# Editing a nanobody against a DUF7673 protein

The target is a DUF7673 domain-containing protein, possibly just one domain of it.

Target sequence: MPEDQLKNTLDELFQYQTERPAIRKAGIDALVRLVPVALRDTGQSGVVARFLLGLYNGPAHPFDLTELRRLDVGLFDDFIAVLRLDNTPEQEVHTYLPNGDAIWQELRGNWA

Starting nanobody: EVQLVESGGGLVQAGGSLRLSCVASGITIDDSSMAWYRQPPGNERDWVATIIDDFTFYADSVKGRFTVSRDNAKNTLYLQMNSLEPEDTATYYCWDHNYDIWGQGTLVTVSS

In silico complex, binder last:
């Protein structure tokens, strides 16, 4: 029914407006936590770096989903928060951080 | 109350040095993502430097001349500015990502 479709569309718009600020904050906070992990030399650094680069340029940096099995729970939860943010992109992932260009430039240099 | 207070600005001749301080109260800065920005007269606010954990990042225009650091015991973020140039003239602001708060700024004037 057209009336049912209109109501569902309006409900989805209200839900988006309500949830978006929290999703944005959680995703940006997660990005800030992931950056130092990606820049360090730990067993999980490569997985995090490839994830961040893939969000920036997927064709250049394909991500192997089985790498997610190597993450501890905290890092996995951070990945999910970033994916919720980027799933409905408002802007490029690196632009959520004021120093994003510098961060991704370093990531590309390390893992290109 | 959460507060950032900048100090250390002033008038300095080209080639000179200044050290800016940003004292935080009501929060602990030891793991925060923090940054320095500057706003030249009549211009937009520009990113200068960021510190995340142990990692530091700099705008190209200040690389090699400016150093960001923090002293956790004093809950203070620093910006050491060397080889100052007239184009460095601006109001310098300290910013904390976690709380999304700004200081009130400190004016740096570099004379030729």

The site combines target helix residues (K25, I28, D29, V32, V35, P36, L39, A102, I103, E106) with loop residues (R40, L97, P98, N99). Numbering is sequential along each chain, with no antibody scheme, and edits always refer to the binder. Every structure and outcome here is a model's prediction, not an experimental result.

## CDR2 and neighboring CDR1

Trial 1 is D53→W/F57→L in CDR2, which lowers predicted affinity relative to the starting design. D53 forms a salt bridge with the target's R40, while F57 lies against its L39, A102 and I103. The variant has no reliable pose, so losing either the charge or the ring could be responsible.

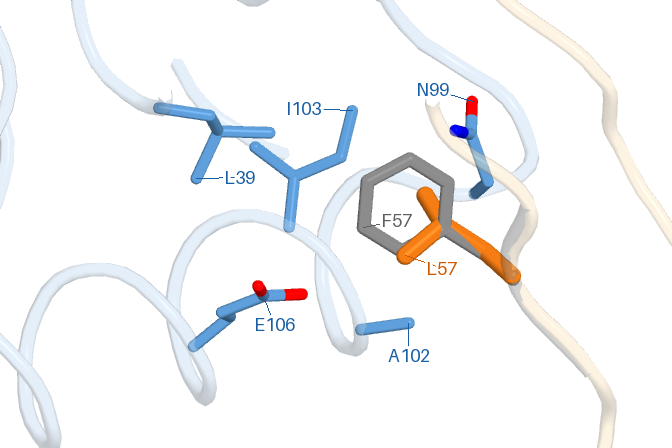
F57→L overlaid on the earlier pose near target L39, A102 and I103, with the old side chain gray, the new one orange and target residues blue. These views use one predicted model apiece and draw its polar contacts as dashes; the text follows the consensus of the predictions, so the two can differ.

Trial 2 is S33→M in CDR1, and this variant is predicted to perform far better than the starting design. Serine only grazes the target's V32, whereas methionine reaches its V32, L97 and P98. The long, flexible, nonpolar side chain probably fills space that serine leaves empty. M33 carries forward.

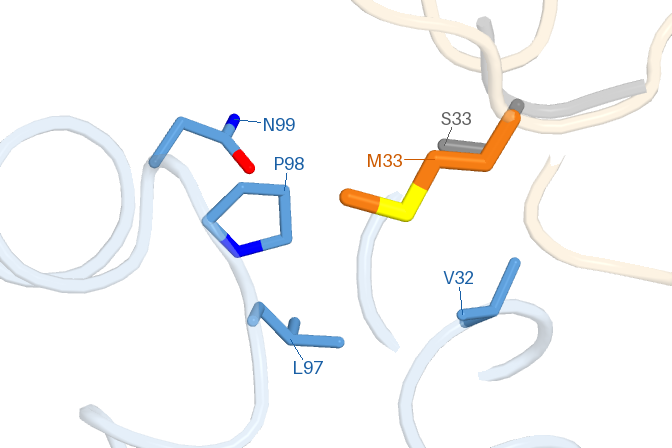
S33→M beside target V32, L97 and P98.

In trial 3, D53→S/F55→Y makes the binder stick less tightly in the model. F55 rests against the target's P36, L39 and R40. Tyrosine adds backbone hydrogen bonds to the latter two, but binder positions 53 and 54 both lose their salt bridges to that arginine, apparently a poor trade.

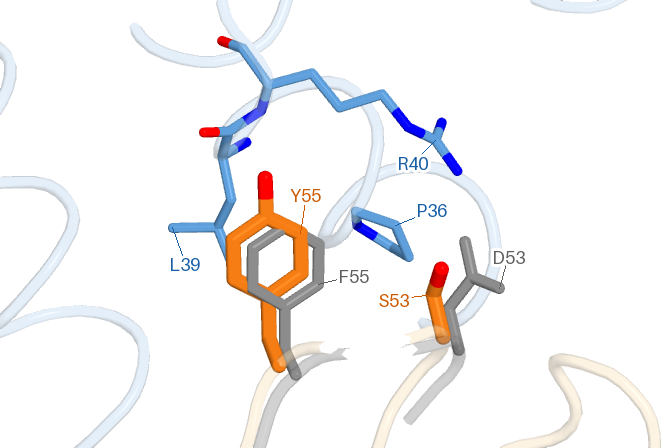
D53→S/F55→Y beside target P36, L39 and R40.

Trial 4's F55→L/F57→Y form is predicted to perform far worse than the best design so far. It shrinks one CDR2 phenylalanine and adds a hydroxyl to the other. Both rings normally cover largely nonpolar target surface, but without a dependable pose I can't apportion blame.

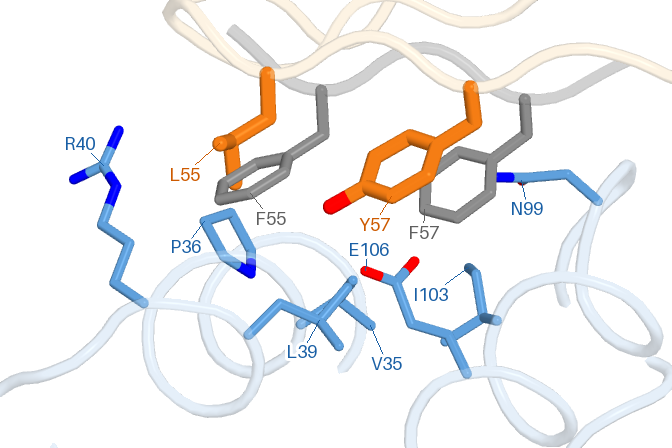
F55→L/F57→Y near target P36, L39, R40 and I103.

In trial 5, T50→Q/F57→N sharply lowers predicted affinity against the best design so far. T50 touches the target's N99, and F57 its N99, A102 and I103. The pose is again uncertain, though a small polar amide is plausibly poor cover for alanine and isoleucine.

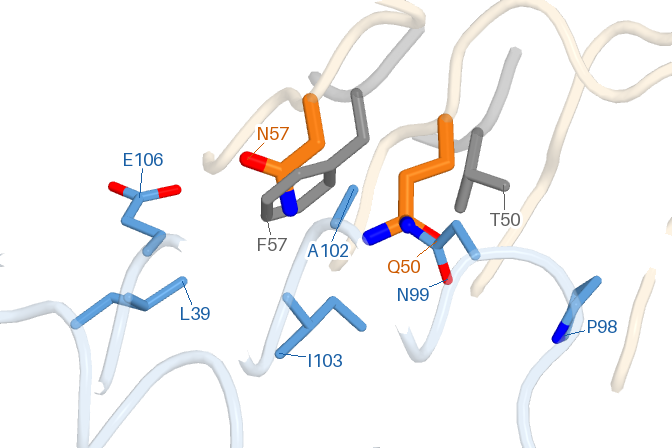
T50→Q/F57→N near target N99, A102 and I103.

## CDR2's acids and aromatics, with CDR3

Trial 6's D54→E/Y99→D variant is predicted to outperform the best design so far. Glutamate keeps the salt bridge to the target's R40, perhaps with more comfortable reach. Binder position 99, in CDR3, makes no lasting contact before or after. The contacts don't explain the gain, and both edits carry forward.

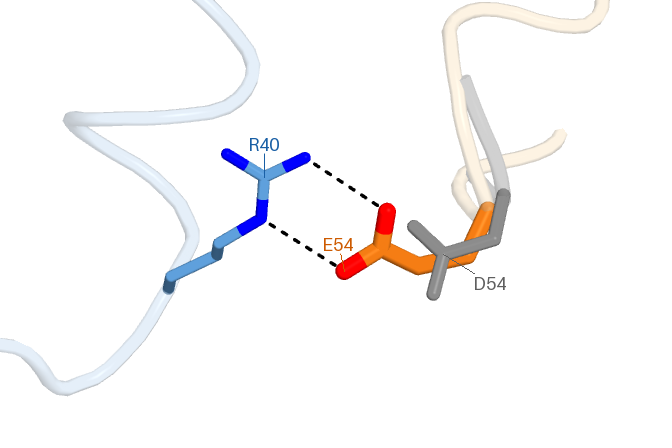
D54→E beside target R40.

In trial 7, F55→Y/N98→S loosens the binder's predicted grip. Tyrosine keeps the ring's contacts and hydrogen-bonds to the backbone of the target's R40. CDR3 position 98 goes from brushing the target's K25 to bonding with it through the backbone. The loss isn't evident from these contacts: extra hydrogen bonds don't guarantee improvement.

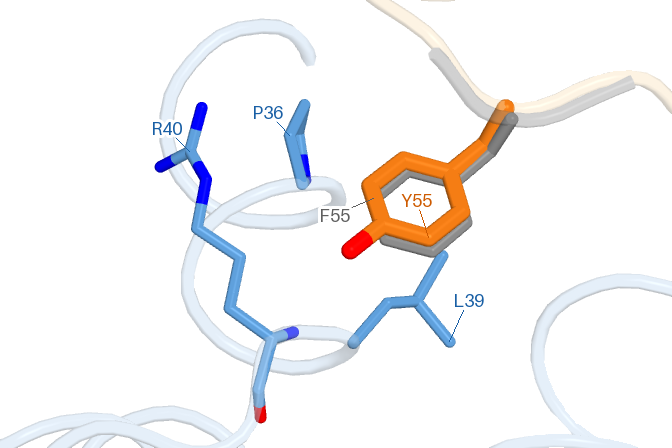
F55→Y beside target P36, L39 and R40.

Trial 8's I52→V/F55→L form performs far worse than the best design so far, according to the model. I52, in CDR2, normally meets the target's V32 and P36. No trustworthy pose emerges, but trimming two hydrophobic side chains could leave the target's helix poorly covered.

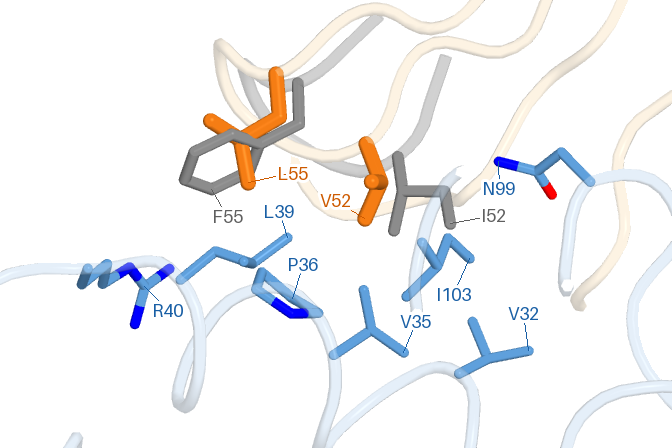
I52→V/F55→L near target V32, P36, L39 and R40.

With the best design so far as the baseline, trial 9's I52→T/F57→W greatly lowers predicted affinity. Threonine loses steady contact with the target, and D53 loses the target's P36 and R40. Tryptophan reaches the target's V35 and hydrogen-bonds to its E106, but this apparently cannot offset the disruption along CDR2.

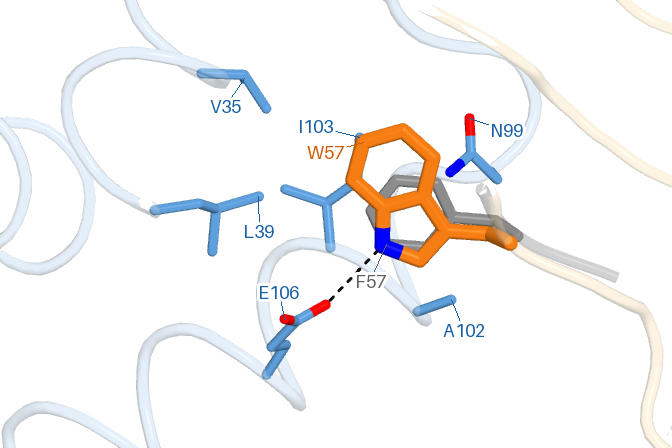
F57→W among target V35, L39, I103 and E106.

Trial 10 is F55→L alone, and the variant is predicted to do far worse than the best design so far. Leucine still touches the target's P36 and L39 but misses R40. A flat ring suits an arginine neighbor, so that loss is a likely cause. This edit could also account for much of trials 4 and 8.

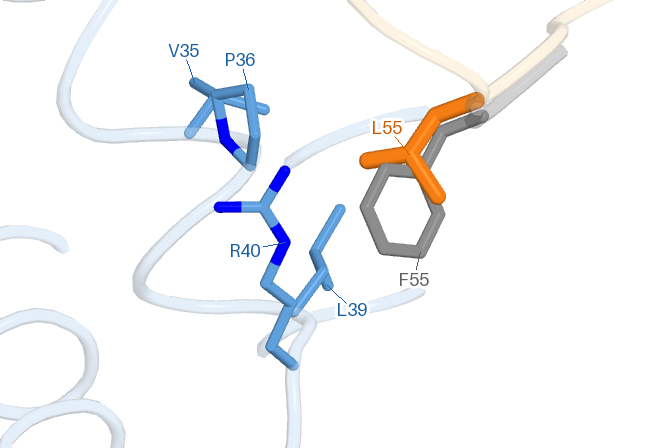
F55→L beside target P36, L39 and R40.

In trial 11, D53→G/F55→Y makes the binder stick much less tightly in the model. Glycine gives up the salt bridge to the target's R40, scarcely reaches its P36 and may loosen the loop. Tyrosine again adds backbone hydrogen bonds, yet all three variants containing it fall behind, though it is never tested alone.

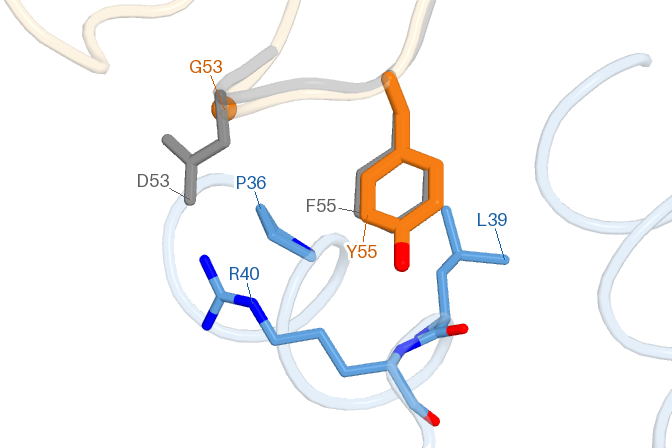
D53→G/F55→Y beside target P36, L39 and R40.

## CDR3 and CDR2 along the target's helices

Trial 12's H97→Q/N98→Y form is predicted to perform better than the best design so far. Glutamine keeps histidine's hydrogen bond to the target's D29 and contact with its V32, but drops its I28. Tyrosine lies against that same aspartate and makes a backbone hydrogen bond to the target's K25. Binder I52 and W95 also gain contacts, suggesting snugger seating. Neither edit is isolated, and both carry forward.

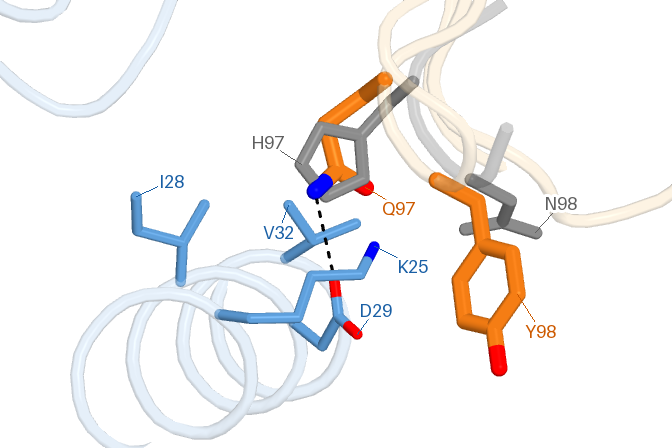
H97→Q/N98→Y beside target K25, I28, D29 and V32.

In trial 13, D53→N/F57→L leaves predicted affinity far below the best design so far. Asparagine keeps the target's P36 but cannot form a salt bridge. Leucine trades the target's L39 and A102 for its charged E106, a poor partner for a hydrocarbon. The binder's M33 also loses the target's P98.

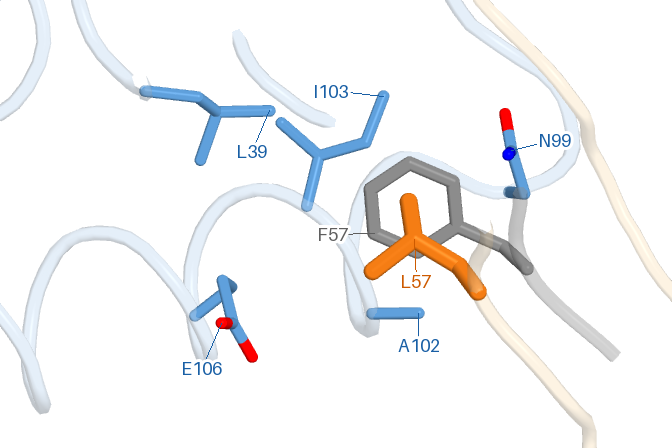
F57→L among target L39, A102, I103 and E106.

Trial 14's I52→F variant is predicted to perform far worse than the best design so far. Isoleucine fits against the target's V32, V35 and P36, while phenylalanine gives up V32 and reaches I103. Both are hydrophobic, so shape is the likely problem.

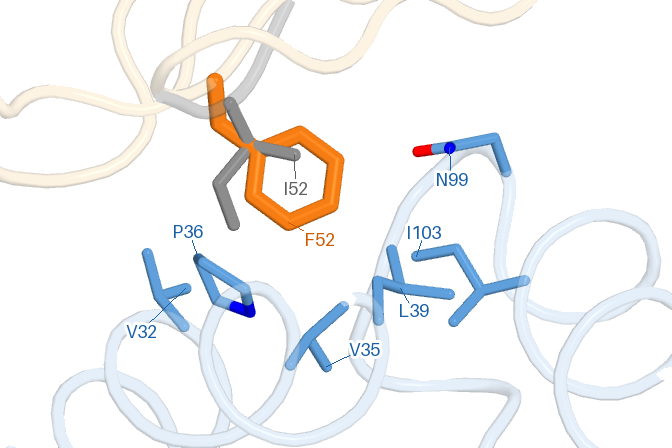
I52→F among target V32, V35, P36 and I103.

Trial 15's D53→S/Y98→K leaves the binder sticking about as tightly as before, in the model. Serine loses the salt bridge to the target's R40. Lysine keeps the backbone hydrogen bond to the target's K25 but loses contact with its D29. Either those lost contacts are dispensable here, or the edits offset each other. Neither is kept.

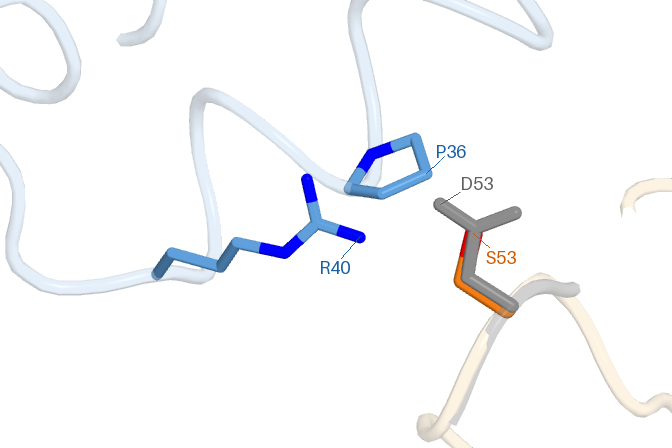
D53→S beside target P36 and R40.

Trial 16's F55→S/F57→L form is predicted to fare far worse than the best design so far. Both rings flanking the target's L39 are gone, and the model finds no convincing pose. The smaller side chains probably cover too little of that surface.

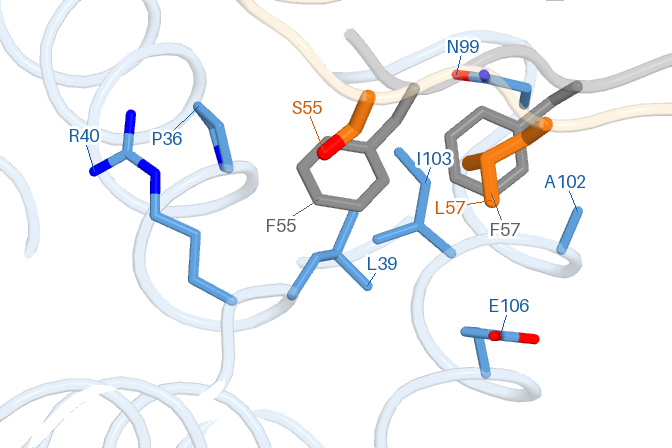
F55→S/F57→L near target P36, L39, R40 and I103.

## The whole interface

The best design overall comes from trial 12 and carries S33→M/D54→E/H97→Q/N98→Y/Y99→D. It is predicted to bind far better than the start, with moderate confidence in the modelled interface.

Final sequence: EVQLVESGGGLVQAGGSLRLSCVASGITIDDSMMAWYRQPPGNERDWVATIIDEFTFYADSVKGRFTVSRDNAKNTLYLQMNSLEPEDTATYYCWDQYDDIWGQGTLVTVSS

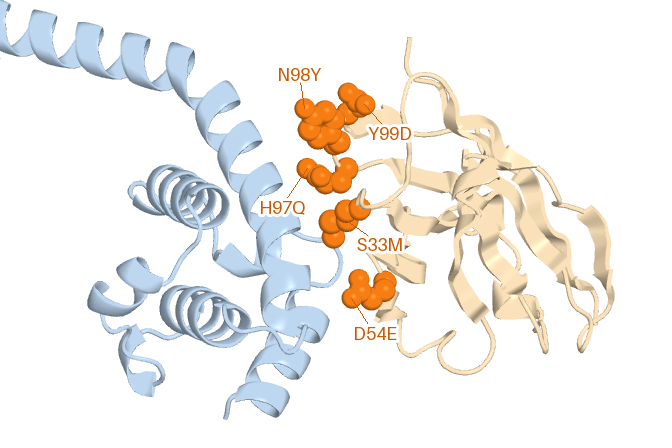
The final complex, with the target pale blue, the binder pale orange and the changed side chains as orange spheres.

The predictions favor a closely fitted hydrophobic core. That means methionine at binder position 33 for the target's V32, L97 and P98, isoleucine at 52 for its V32, V35 and P36, and phenylalanine at 55 for its P36, L39 and R40. Phenylalanine at 57 also looks preferable against the target's L39, A102 and I103, though it is only ever replaced alongside another edit.

Around that core, they favor acids at binder positions 53 and 54 facing the target's R40, although 53 can tolerate serine in one pairing. Near the target's K25 and D29, they favor a hydrogen-bond donor at binder position 97, with Q97 and Y98 supported as a pair.

They argue against leucine at 55, phenylalanine at 52, and sacrificing nonpolar fit or salt bridges just to add hydrogen bonds.